Client: The target is the protein component of ribonuclease P: MSWVKGTSLWIRHGRERQGTVIVVRRKLGNAVNRNRLKRRLRSLCLKNKKDIPKSLVIFCQLTATQTAFSELEQELKALLSKLAL

The starting design is a 72-residue minibinder: NLEGLSEEAKREYSIKLEEAQIILNEAEKYPPGTEEFIRLSKQIEKLEVAAELIAMGEYDENLEEDLEVEVF

The predicted pose of the binder on its target:
């Protein structure tokens, strides 16, 4: 599977009917920071639903918990545009 | 892709992908969105991402334990 890579996020198409998958490494931070990241990404996916393929995998890099919400959104949008090509 | 990896890393990469395929075959029995499908999908993605990390040279015996997967 081929990843489209950003600084904080890597994305790829998911398996048919899989929905949206978020993968986080435990060493990204403590549970509070990891759960906040997952909630932020879930919110961004809902906000940008028209651009989200039916099946998407988002793999969070170690820097993702330190990345501002607006930067995560800008990165996600850019990656989604590349993925659609 | 696997060039330069130890024989153990190459073996673990292949085993994880084979395990993911077996679980995928089972997951196909359930409608998407069901609890069973979601649970199996988490296992599949954990294995596939772990295999990808091994291919990038990050093999670690606790790699799967380091991954949290959420499906929605």
């Amino acid at each position: 599977m081929s990843w489209v890579k950003g600084t904080s996020l890597w994305i790829r198409h998911g398996r048919e009917r899989q929905g949206t998958v978020i993968v986080v490494r435990r060493k990204l931070g403590n549970a509070v920071n990891r759960n906040r990241l997952k909630r932020r990404l879930r919110s961004l996916c809902l906000k940008n639903k028209k651009d989200i393929p039916k099946s998407l995998v988002i793999f969070c890099q170690l820097t993702a918990t330190q990345t501002a919400f607006s930067e995560l959104e800008q990165e996600l949008k850019a990656l989604l545009s590349k993925l659609a090509l | 892709n696997l060039e330069g990896l130890s024989e153990e890393a190459k073996r673990e990469y292949s085993i994880k992908l084979e395990e993911a395929q077996i679980i995928l075959n089972e997951a196909e029995k359930y409608p998407p969105g069901t609890e069973e499908f979601i649970r199996l999908s988490k296992q599949i993605e954990k294995l596939e991402v772990a295999a990808e990390l091994i291919a990038m040279g990050e093999y670690d015996e606790n790699l799967e334990e380091d991954l949290e997967v959420e499906v929605f």

How does it sit?

Consultant: Every structure and binding effect here is computed, so however plausible, none is a measurement. The binder's second helix lies across the target's sheet, with binder Val49, Leu53 and Met56 covering target Val23, Phe59 and Trp10. Binder Glu45 and Glu48 form salt bridges nearby. The binder's tail, Glu68 to Phe72, pairs with the target strand from Thr20 to Val24, and binder Asp66 meets target Arg25, Arg26 and Lys27. This design is our first reference, and each round mutates the best binder so far.

Client: Would Ser41 to Thr hurt how this binder sticks to the target?

Consultant: No, it's predicted to help, actually. Ser41, in the binder's second helix, only grazes target Gln18, whereas threonine rests against it. The extra methyl probably fills a small gap while the hydroxyl is preserved. Thr41 joins the reference.

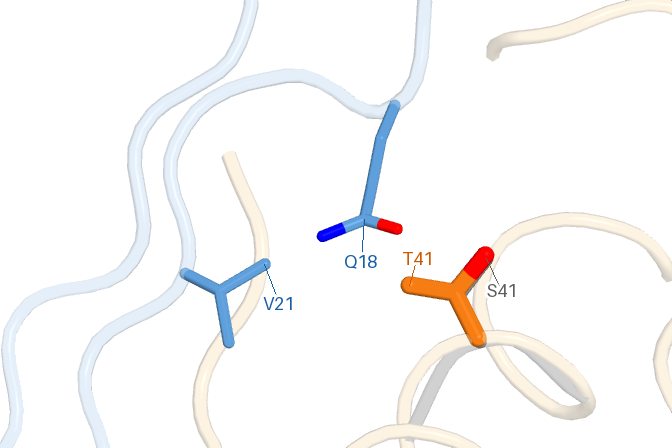
Ser41 to Thr near target Gln18 and Val21, with the old side chain gray, the new one orange and target residues blue. Dashes in these pictures mark polar contacts in a single prediction; the description keeps to bonds found in a majority of the models.

Client: Would Leu53 to Trp with Asp66 to Trp help or hurt the interaction?

Consultant: Hurt, and badly, in the prediction. Binder position 53 still touches target Phe59. In the binder's loop, Trp66 keeps the backbone pairing with target Arg26, but loses aspartate's salt bridge to target Arg25 and its hydrogen bonds to the target backbone. That loss is a plausible cause, though bulk at 53 could contribute. Neither mutation is kept.

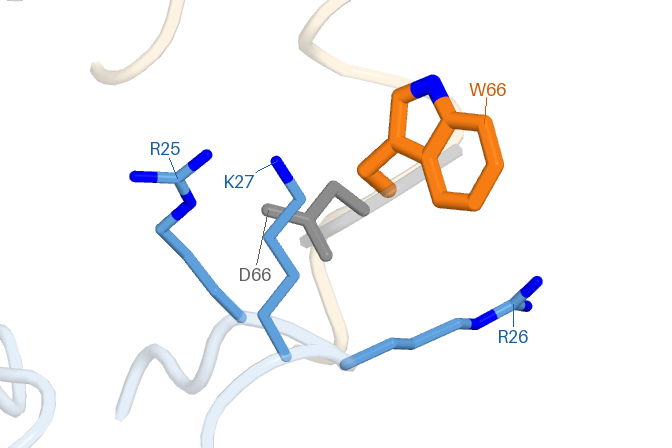
Asp66 to Trp beside target Arg25, Arg26 and Lys27.

Client: Where does Leu24 to Ile with Glu45 to Asn stand relative to the reference?

Consultant: Ahead of it in predicted binding. Ile24, in the binder's first helix, leans on target Arg15 as leucine does. Binder Asn45 gives up salt bridges to target Arg12 and Arg15, yet still hydrogen-bonds to target Gln18 and touches target Val21. Charge seems dispensable there, but the contacts don't explain the gain. Both mutations carry forward.

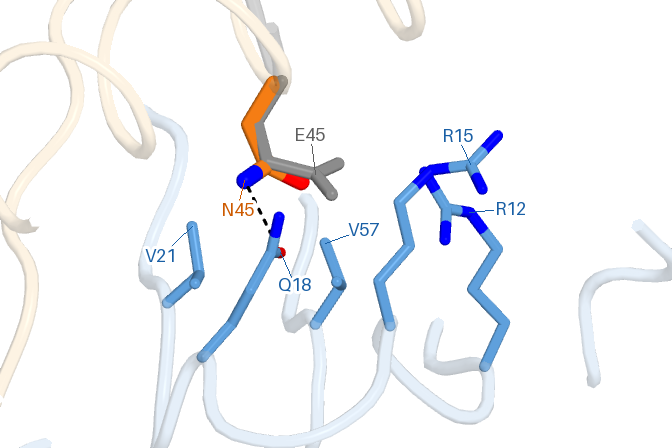
Glu45 to Asn among target Arg12, Arg15, Gln18 and Val21.

Client: Would Ile44 to Arg, Asn45 to Asp, Asp66 to Glu and Phe72 to Val together hurt binding?

Consultant: Yes, they're predicted to hurt greatly. Binder Arg44 brings positive charge close to target Arg15, and binder Asp45 loses touch with target Val21. Binder Glu66 retains only its backbone pairing, suggesting that length matters there as well as charge. Binder Val72 keeps the strand-end contacts and adds target Leu46. No single culprit is isolated, and all four are dropped.

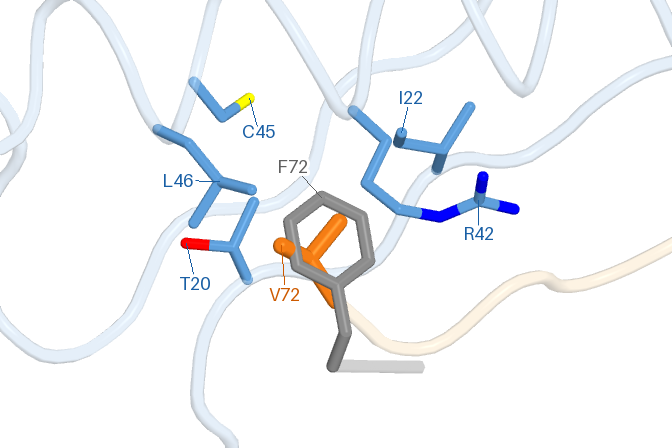
Phe72 to Val near target Thr20, Ile22, Arg42 and Leu46.

Client: Would Thr41 to His with Glu48 to Trp help or hurt?

Consultant: Hurt, by a wide predicted margin. Binder His41 hardly reaches target Gln18. Binder Trp48 trades salt bridges with target Arg12 and Arg15 for packing against target Arg15 and Gln18, while binder Ile24, Pro32 and Phe37 lose contacts. The two larger rings may shift how the helices sit. The reference stands.

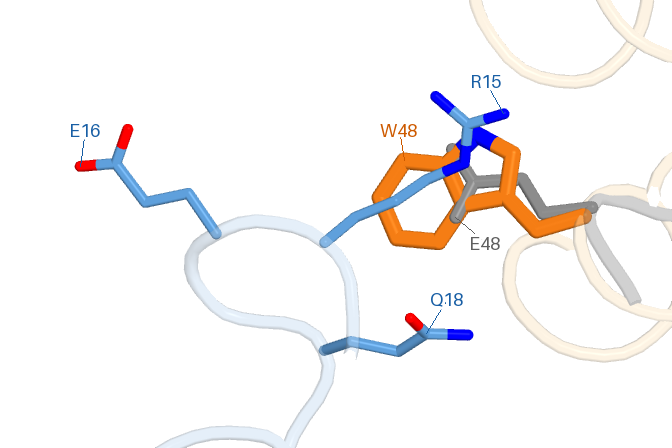
Glu48 to Trp near target Arg15, Glu16 and Gln18, with the old binder laid onto the new pose.

Client: Where does Pro32 to Ala with Met56 to Pro stand?

Consultant: Far behind the reference, as modelled. The binder's loop position 32 lets go of target Arg17, position 56 leaves target Trp10, and binder Asp66 loses its side-chain hydrogen bonds to the target backbone. Proline lacks the amide hydrogen a helix uses, so it may distort the end of the second helix. The pair is discarded.

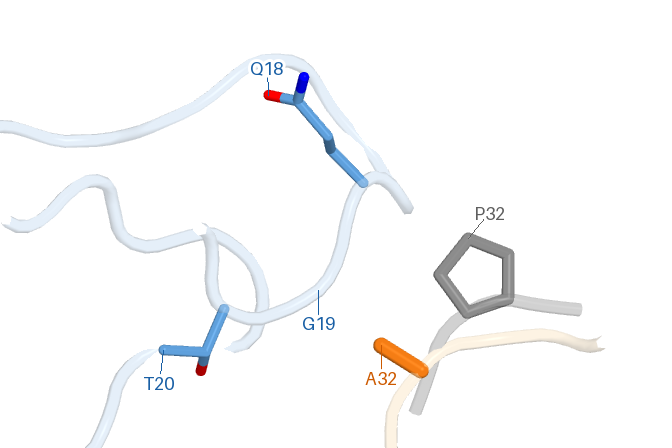
Pro32 to Ala with target Gln18, Gly19 and Thr20, the old binder superimposed on the new pose.

Client: Would Glu48 to Asp, Glu52 to Gln, Leu67 to Phe and Val69 to Asp hurt?

Consultant: Yes, predicted binding falls sharply. In the reference, binder Glu48 and Glu52 pair with target Arg12, while binder Leu67 and Val69 cover target Val23. The variant cannot be placed reliably, so its contacts are unknown. An aspartate against that hydrophobic patch could be costly, but that is conjecture. None is retained.

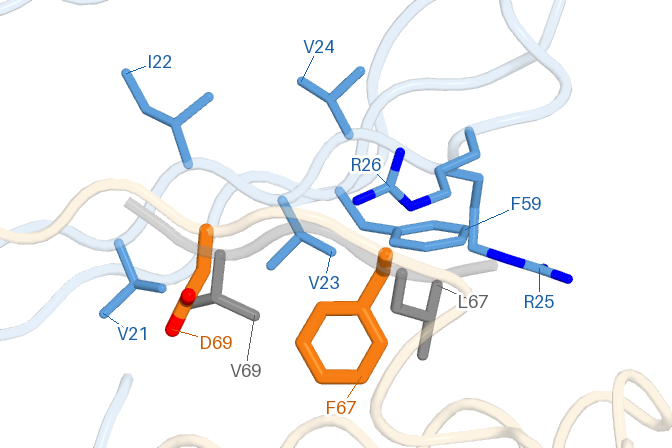
Leu67 to Phe and Val69 to Asp along target Val21 to Arg26, with target Phe59.

Client: Would Pro32 to Ala alone help or hurt?

Consultant: Neither, really, by the prediction. Alanine touches target Arg17 as proline does, and binder Tyr30 gains a backbone hydrogen bond to that arginine. This points to Met56 to Pro as the likely problem in the earlier pair. The reference keeps Pro32.

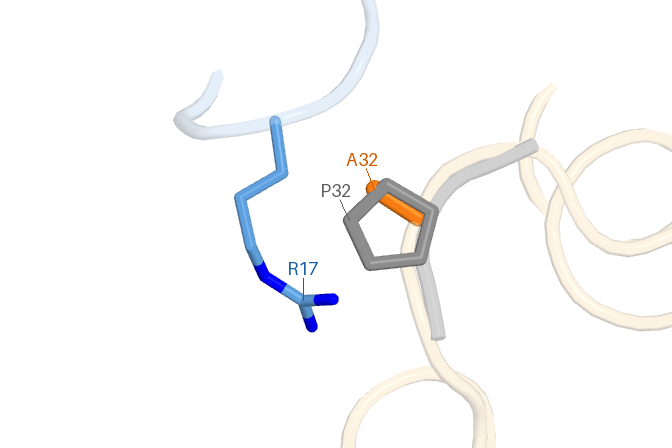
Pro32 to Ala beside target Arg17.

Client: Where does Asn1 to Ser with Ala27 to Ser stand?

Consultant: Level with the reference in computed binding. The binder's first residue has no lasting target contact either way, and Ser27, in its first helix, only brushes target Arg17. New contacts from binder Tyr30 and Glu48 bring no evident benefit, so neither mutation stays.

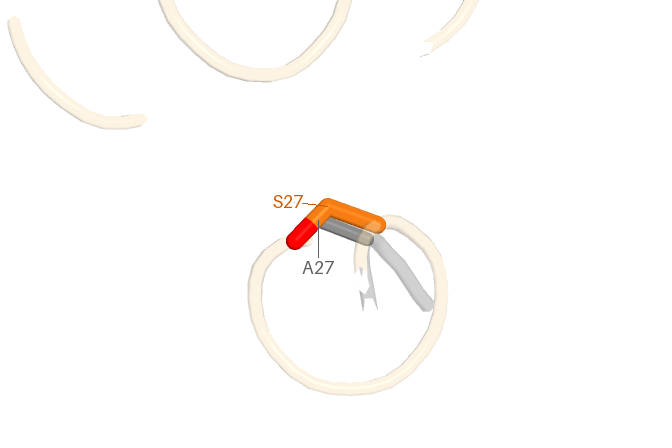
Ala27 to Ser, with no target residue near enough to draw.

Client: Would Glu68 to Gln hurt the binder's grip?

Consultant: No, the prediction suggests no real effect. On the binder's strand, Glu68 forms salt bridges with target Arg26, Arg34 and Lys38. Glutamine hydrogen-bonds to the latter two and keeps the backbone pairing with target Val24, which apparently suffices. Glu68 remains in the reference.

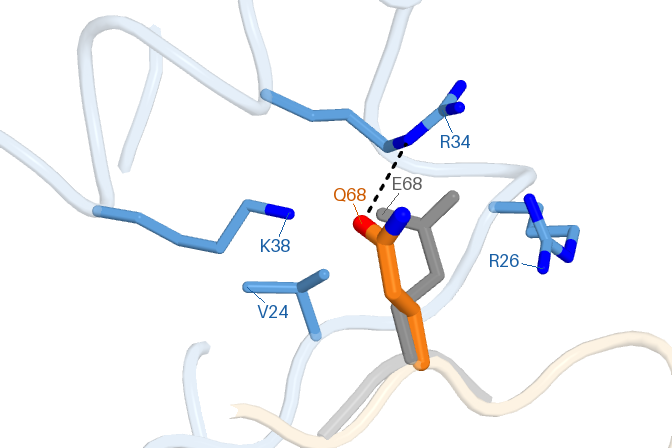
Glu68 to Gln among target Val24, Arg26, Arg34 and Lys38.

Client: Would Ile44 to Gly help or hurt?

Consultant: Neither, as modelled. Ile44, in the binder's second helix, only skims target Arg15 and Gln18, so removing its side chain probably sacrifices little. Elsewhere, binder Gln21 gains a hydrogen bond to target Arg15, and binder Glu70 loses its salt bridge to target Arg42. Glycine isn't adopted.

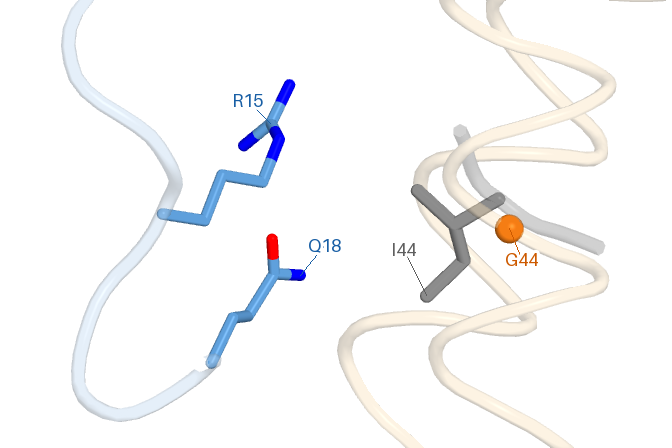
Ile44 to Gly near target Arg15 and Gln18.

Client: Where does a variant with Pro32 to Lys, Val49 to Trp, Glu68 to Tyr and Val71 to His stand?

Consultant: Far behind the reference in the prediction. No trustworthy arrangement emerges, so there are no new contacts to read. Binder Val49 normally nestles against target Val23 and Phe59, where tryptophan may be too large, but this round cannot separate the four mutations. All are set aside.

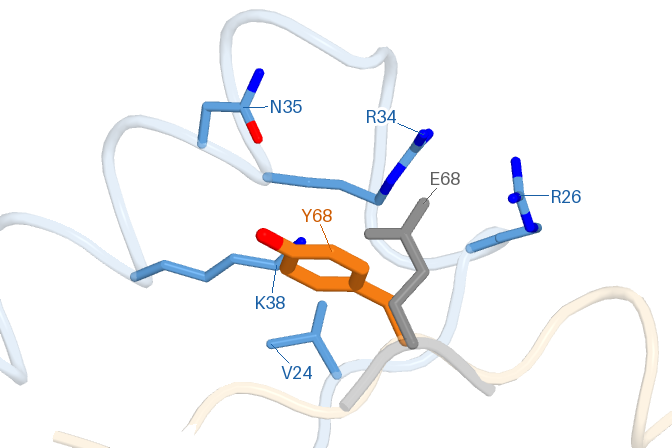
Glu68 to Tyr near target Val24, Arg26, Arg34 and Lys38, with the variant laid onto the earlier design's pose.

Client: Would Tyr13 to Phe, Glu19 to Arg, Glu28 to Lys and Glu48 to Ile hurt?

Consultant: No, they're expected to help. The first three lie in the binder's first helix, without persistent target contacts before or after. Binder Ile48 surrenders the salt bridges to target Arg12 and Arg15 and scarcely touches either, while binder Asp66 gains packing against target Arg25. These contacts don't readily explain the improvement, and no one mutation can take the credit. All four enter the reference.

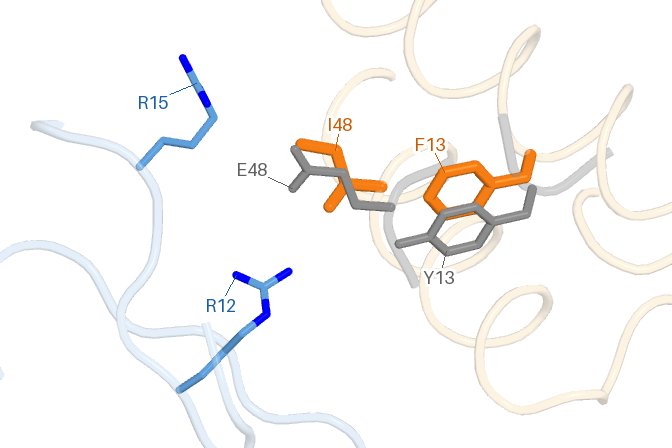
Glu48 to Ile and Tyr13 to Phe, with target Arg12 and Arg15.

Client: Would Glu68 to Tyr with Val69 to Leu help or hurt?

Consultant: Neither, really, in computed binding. Binder Tyr68 loses the salt bridges but keeps the strand pairing and lies against target Arg26 and Arg34. Binder Leu69 reaches target Val21 as well as Val23, while binder Asp66 loses some contacts, including its salt bridge. Added packing may offset the polar losses. The reference is unchanged.

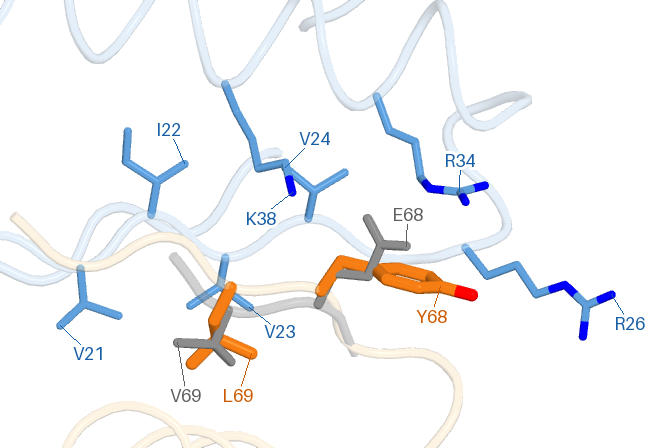
Glu68 to Tyr and Val69 to Leu near target Val21, Val23, Arg26 and Arg34.

Client: Where does Glu70 to Tyr stand?

Consultant: Level with the reference, by prediction. This binder strand position stays paired with the backbone of target Ile22. The ring gives up the salt bridge to target Arg42 and settles against target Ile22 and Val24, seemingly an even exchange. The reference retains Glu70.

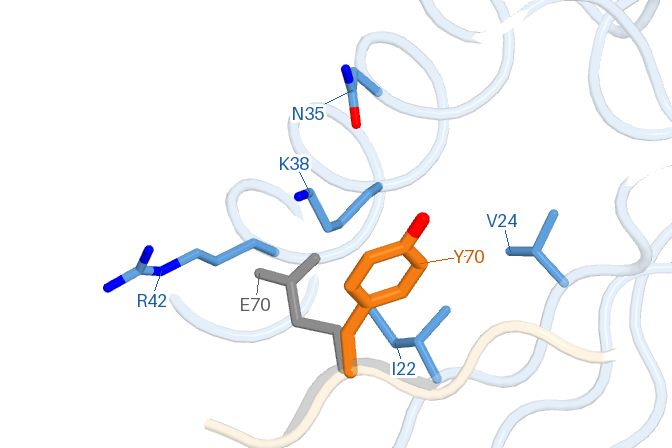
Glu70 to Tyr among target Ile22, Val24, Lys38 and Arg42.

Client: Would Val49 to Tyr hurt how the binder sticks?

Consultant: Yes, it's predicted to hurt severely. Valine sits against target Val23 and Phe59. Tyrosine keeps the former, loses the latter, reaches target Trp3 and Val57, and hydrogen-bonds to target Arg12. Despite those new partners, a large polar ring seems a poor fit where the helix meets the sheet. Binder Val49 stays.

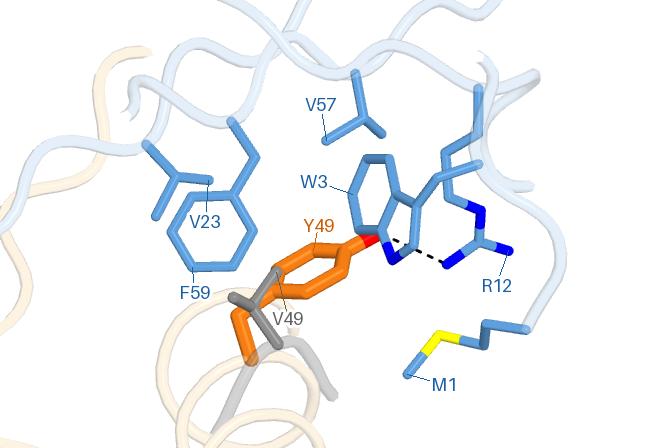
Val49 to Tyr among target Trp3, Arg12, Val23, Val57 and Phe59.

Client: Would Glu68 to Asp help or hurt?

Consultant: Neither, according to the prediction. The shorter acid loses the salt bridge to target Arg26 but keeps those to target Arg34 and Lys38. As with glutamine and tyrosine, the backbone pairing with target Val24 survives, and may matter more than the side chain. It isn't carried forward.

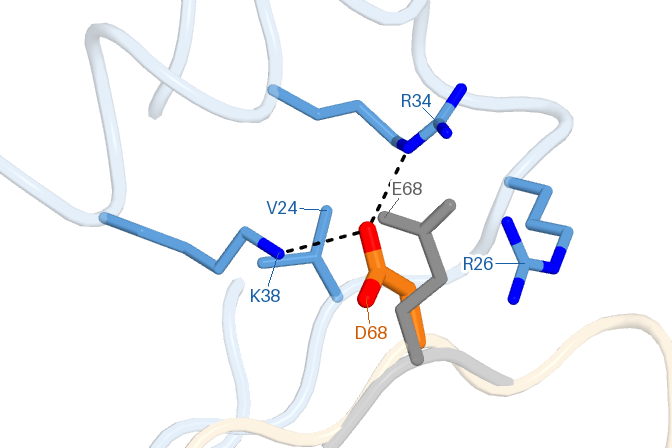
Glu68 to Asp beside target Val24, Arg26, Arg34 and Lys38.

Client: Where does Ile24 to Glu stand?

Consultant: Level with the reference in modelled binding. Glutamate still rests on target Arg15 and adds a salt bridge to it, while binder Glu70 loses its own to target Arg42. The cost of stripping water from the charges may cancel their attraction. The reference keeps Ile24.

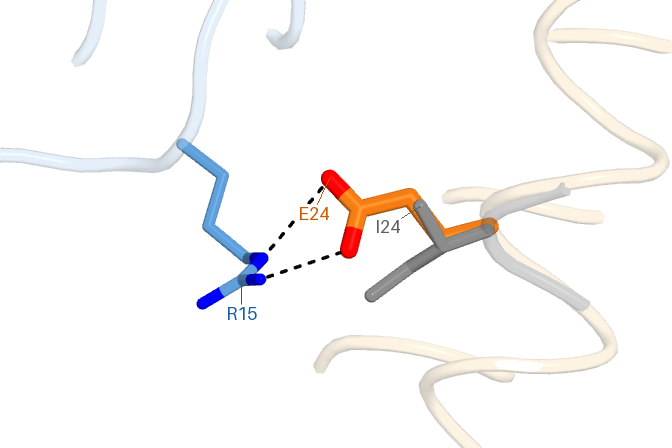
Ile24 to Glu beside target Arg15.

Client: Would Pro32 to Ala hurt in the current reference?

Consultant: No, likely no real effect on predicted binding. Proline now only grazes target Arg17. Alanine makes fuller contact, and binder Tyr30 again adds a backbone hydrogen bond, but this loop appears to have little influence. Binder Pro32 stays.

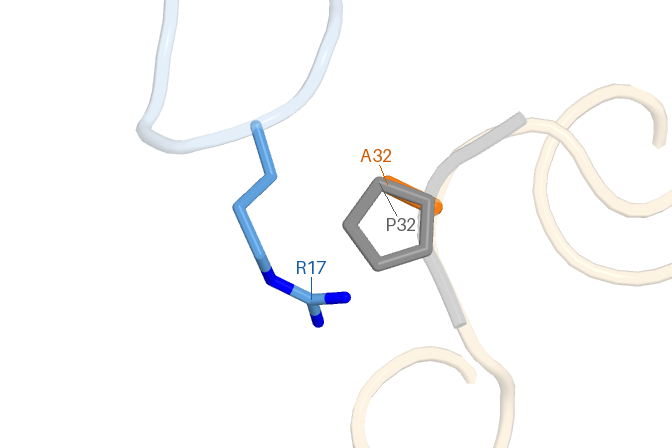
Pro32 to Ala next to target Arg17.

Client: Which design is best overall?

Consultant: The one carrying Tyr13 to Phe, Glu19 to Arg, Leu24 to Ile, Glu28 to Lys, Ser41 to Thr, Glu45 to Asn and Glu48 to Ile. It is predicted to bind far better than the start, with a confidently modelled interface. Its sequence is: NLEGLSEEAKREFSIKLERAQIIINEAKKYPPGTEEFIRLTKQINKLIVAAELIAMGEYDENLEEDLEVEVF

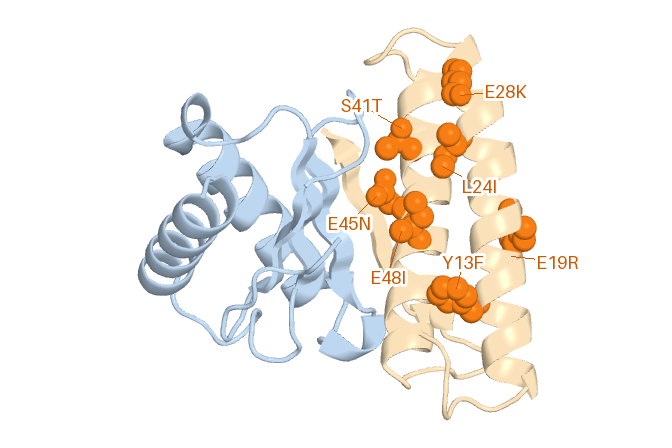
The whole final complex, with the target pale blue, the binder pale orange and side chains that differ from the start as orange spheres.

Client: What does this target want from a binder?

Consultant: The predictions favor a helix with a well-fitted hydrophobic face: compact binder Val49 against target Val23 and Phe59, with binder Leu53 alongside and binder Met56 on target Trp10. Near target Gln18, they favor modest, neutral side chains such as binder Thr41 and Asn45.

They also favor a binder strand, positions 68 to 72, paired with the target's sheet and presenting hydrophobic side chains at 69 and 72. A short aspartate at binder 66 seems suited to reach both target Arg25 and the neighboring backbone, although its replacements all come with other mutations. Despite the target's many arginines, salt bridges from binder 45, 48, 68 and 70 appear negotiable.

The clearest thing to avoid is a large aromatic at binder 49. On weaker evidence from combined mutations, the predictions also disfavor proline at binder 56, replacing binder Asp66, bulky rings at binder 41 and 48, a positive charge crowding target Arg15, and an acid facing target Val23.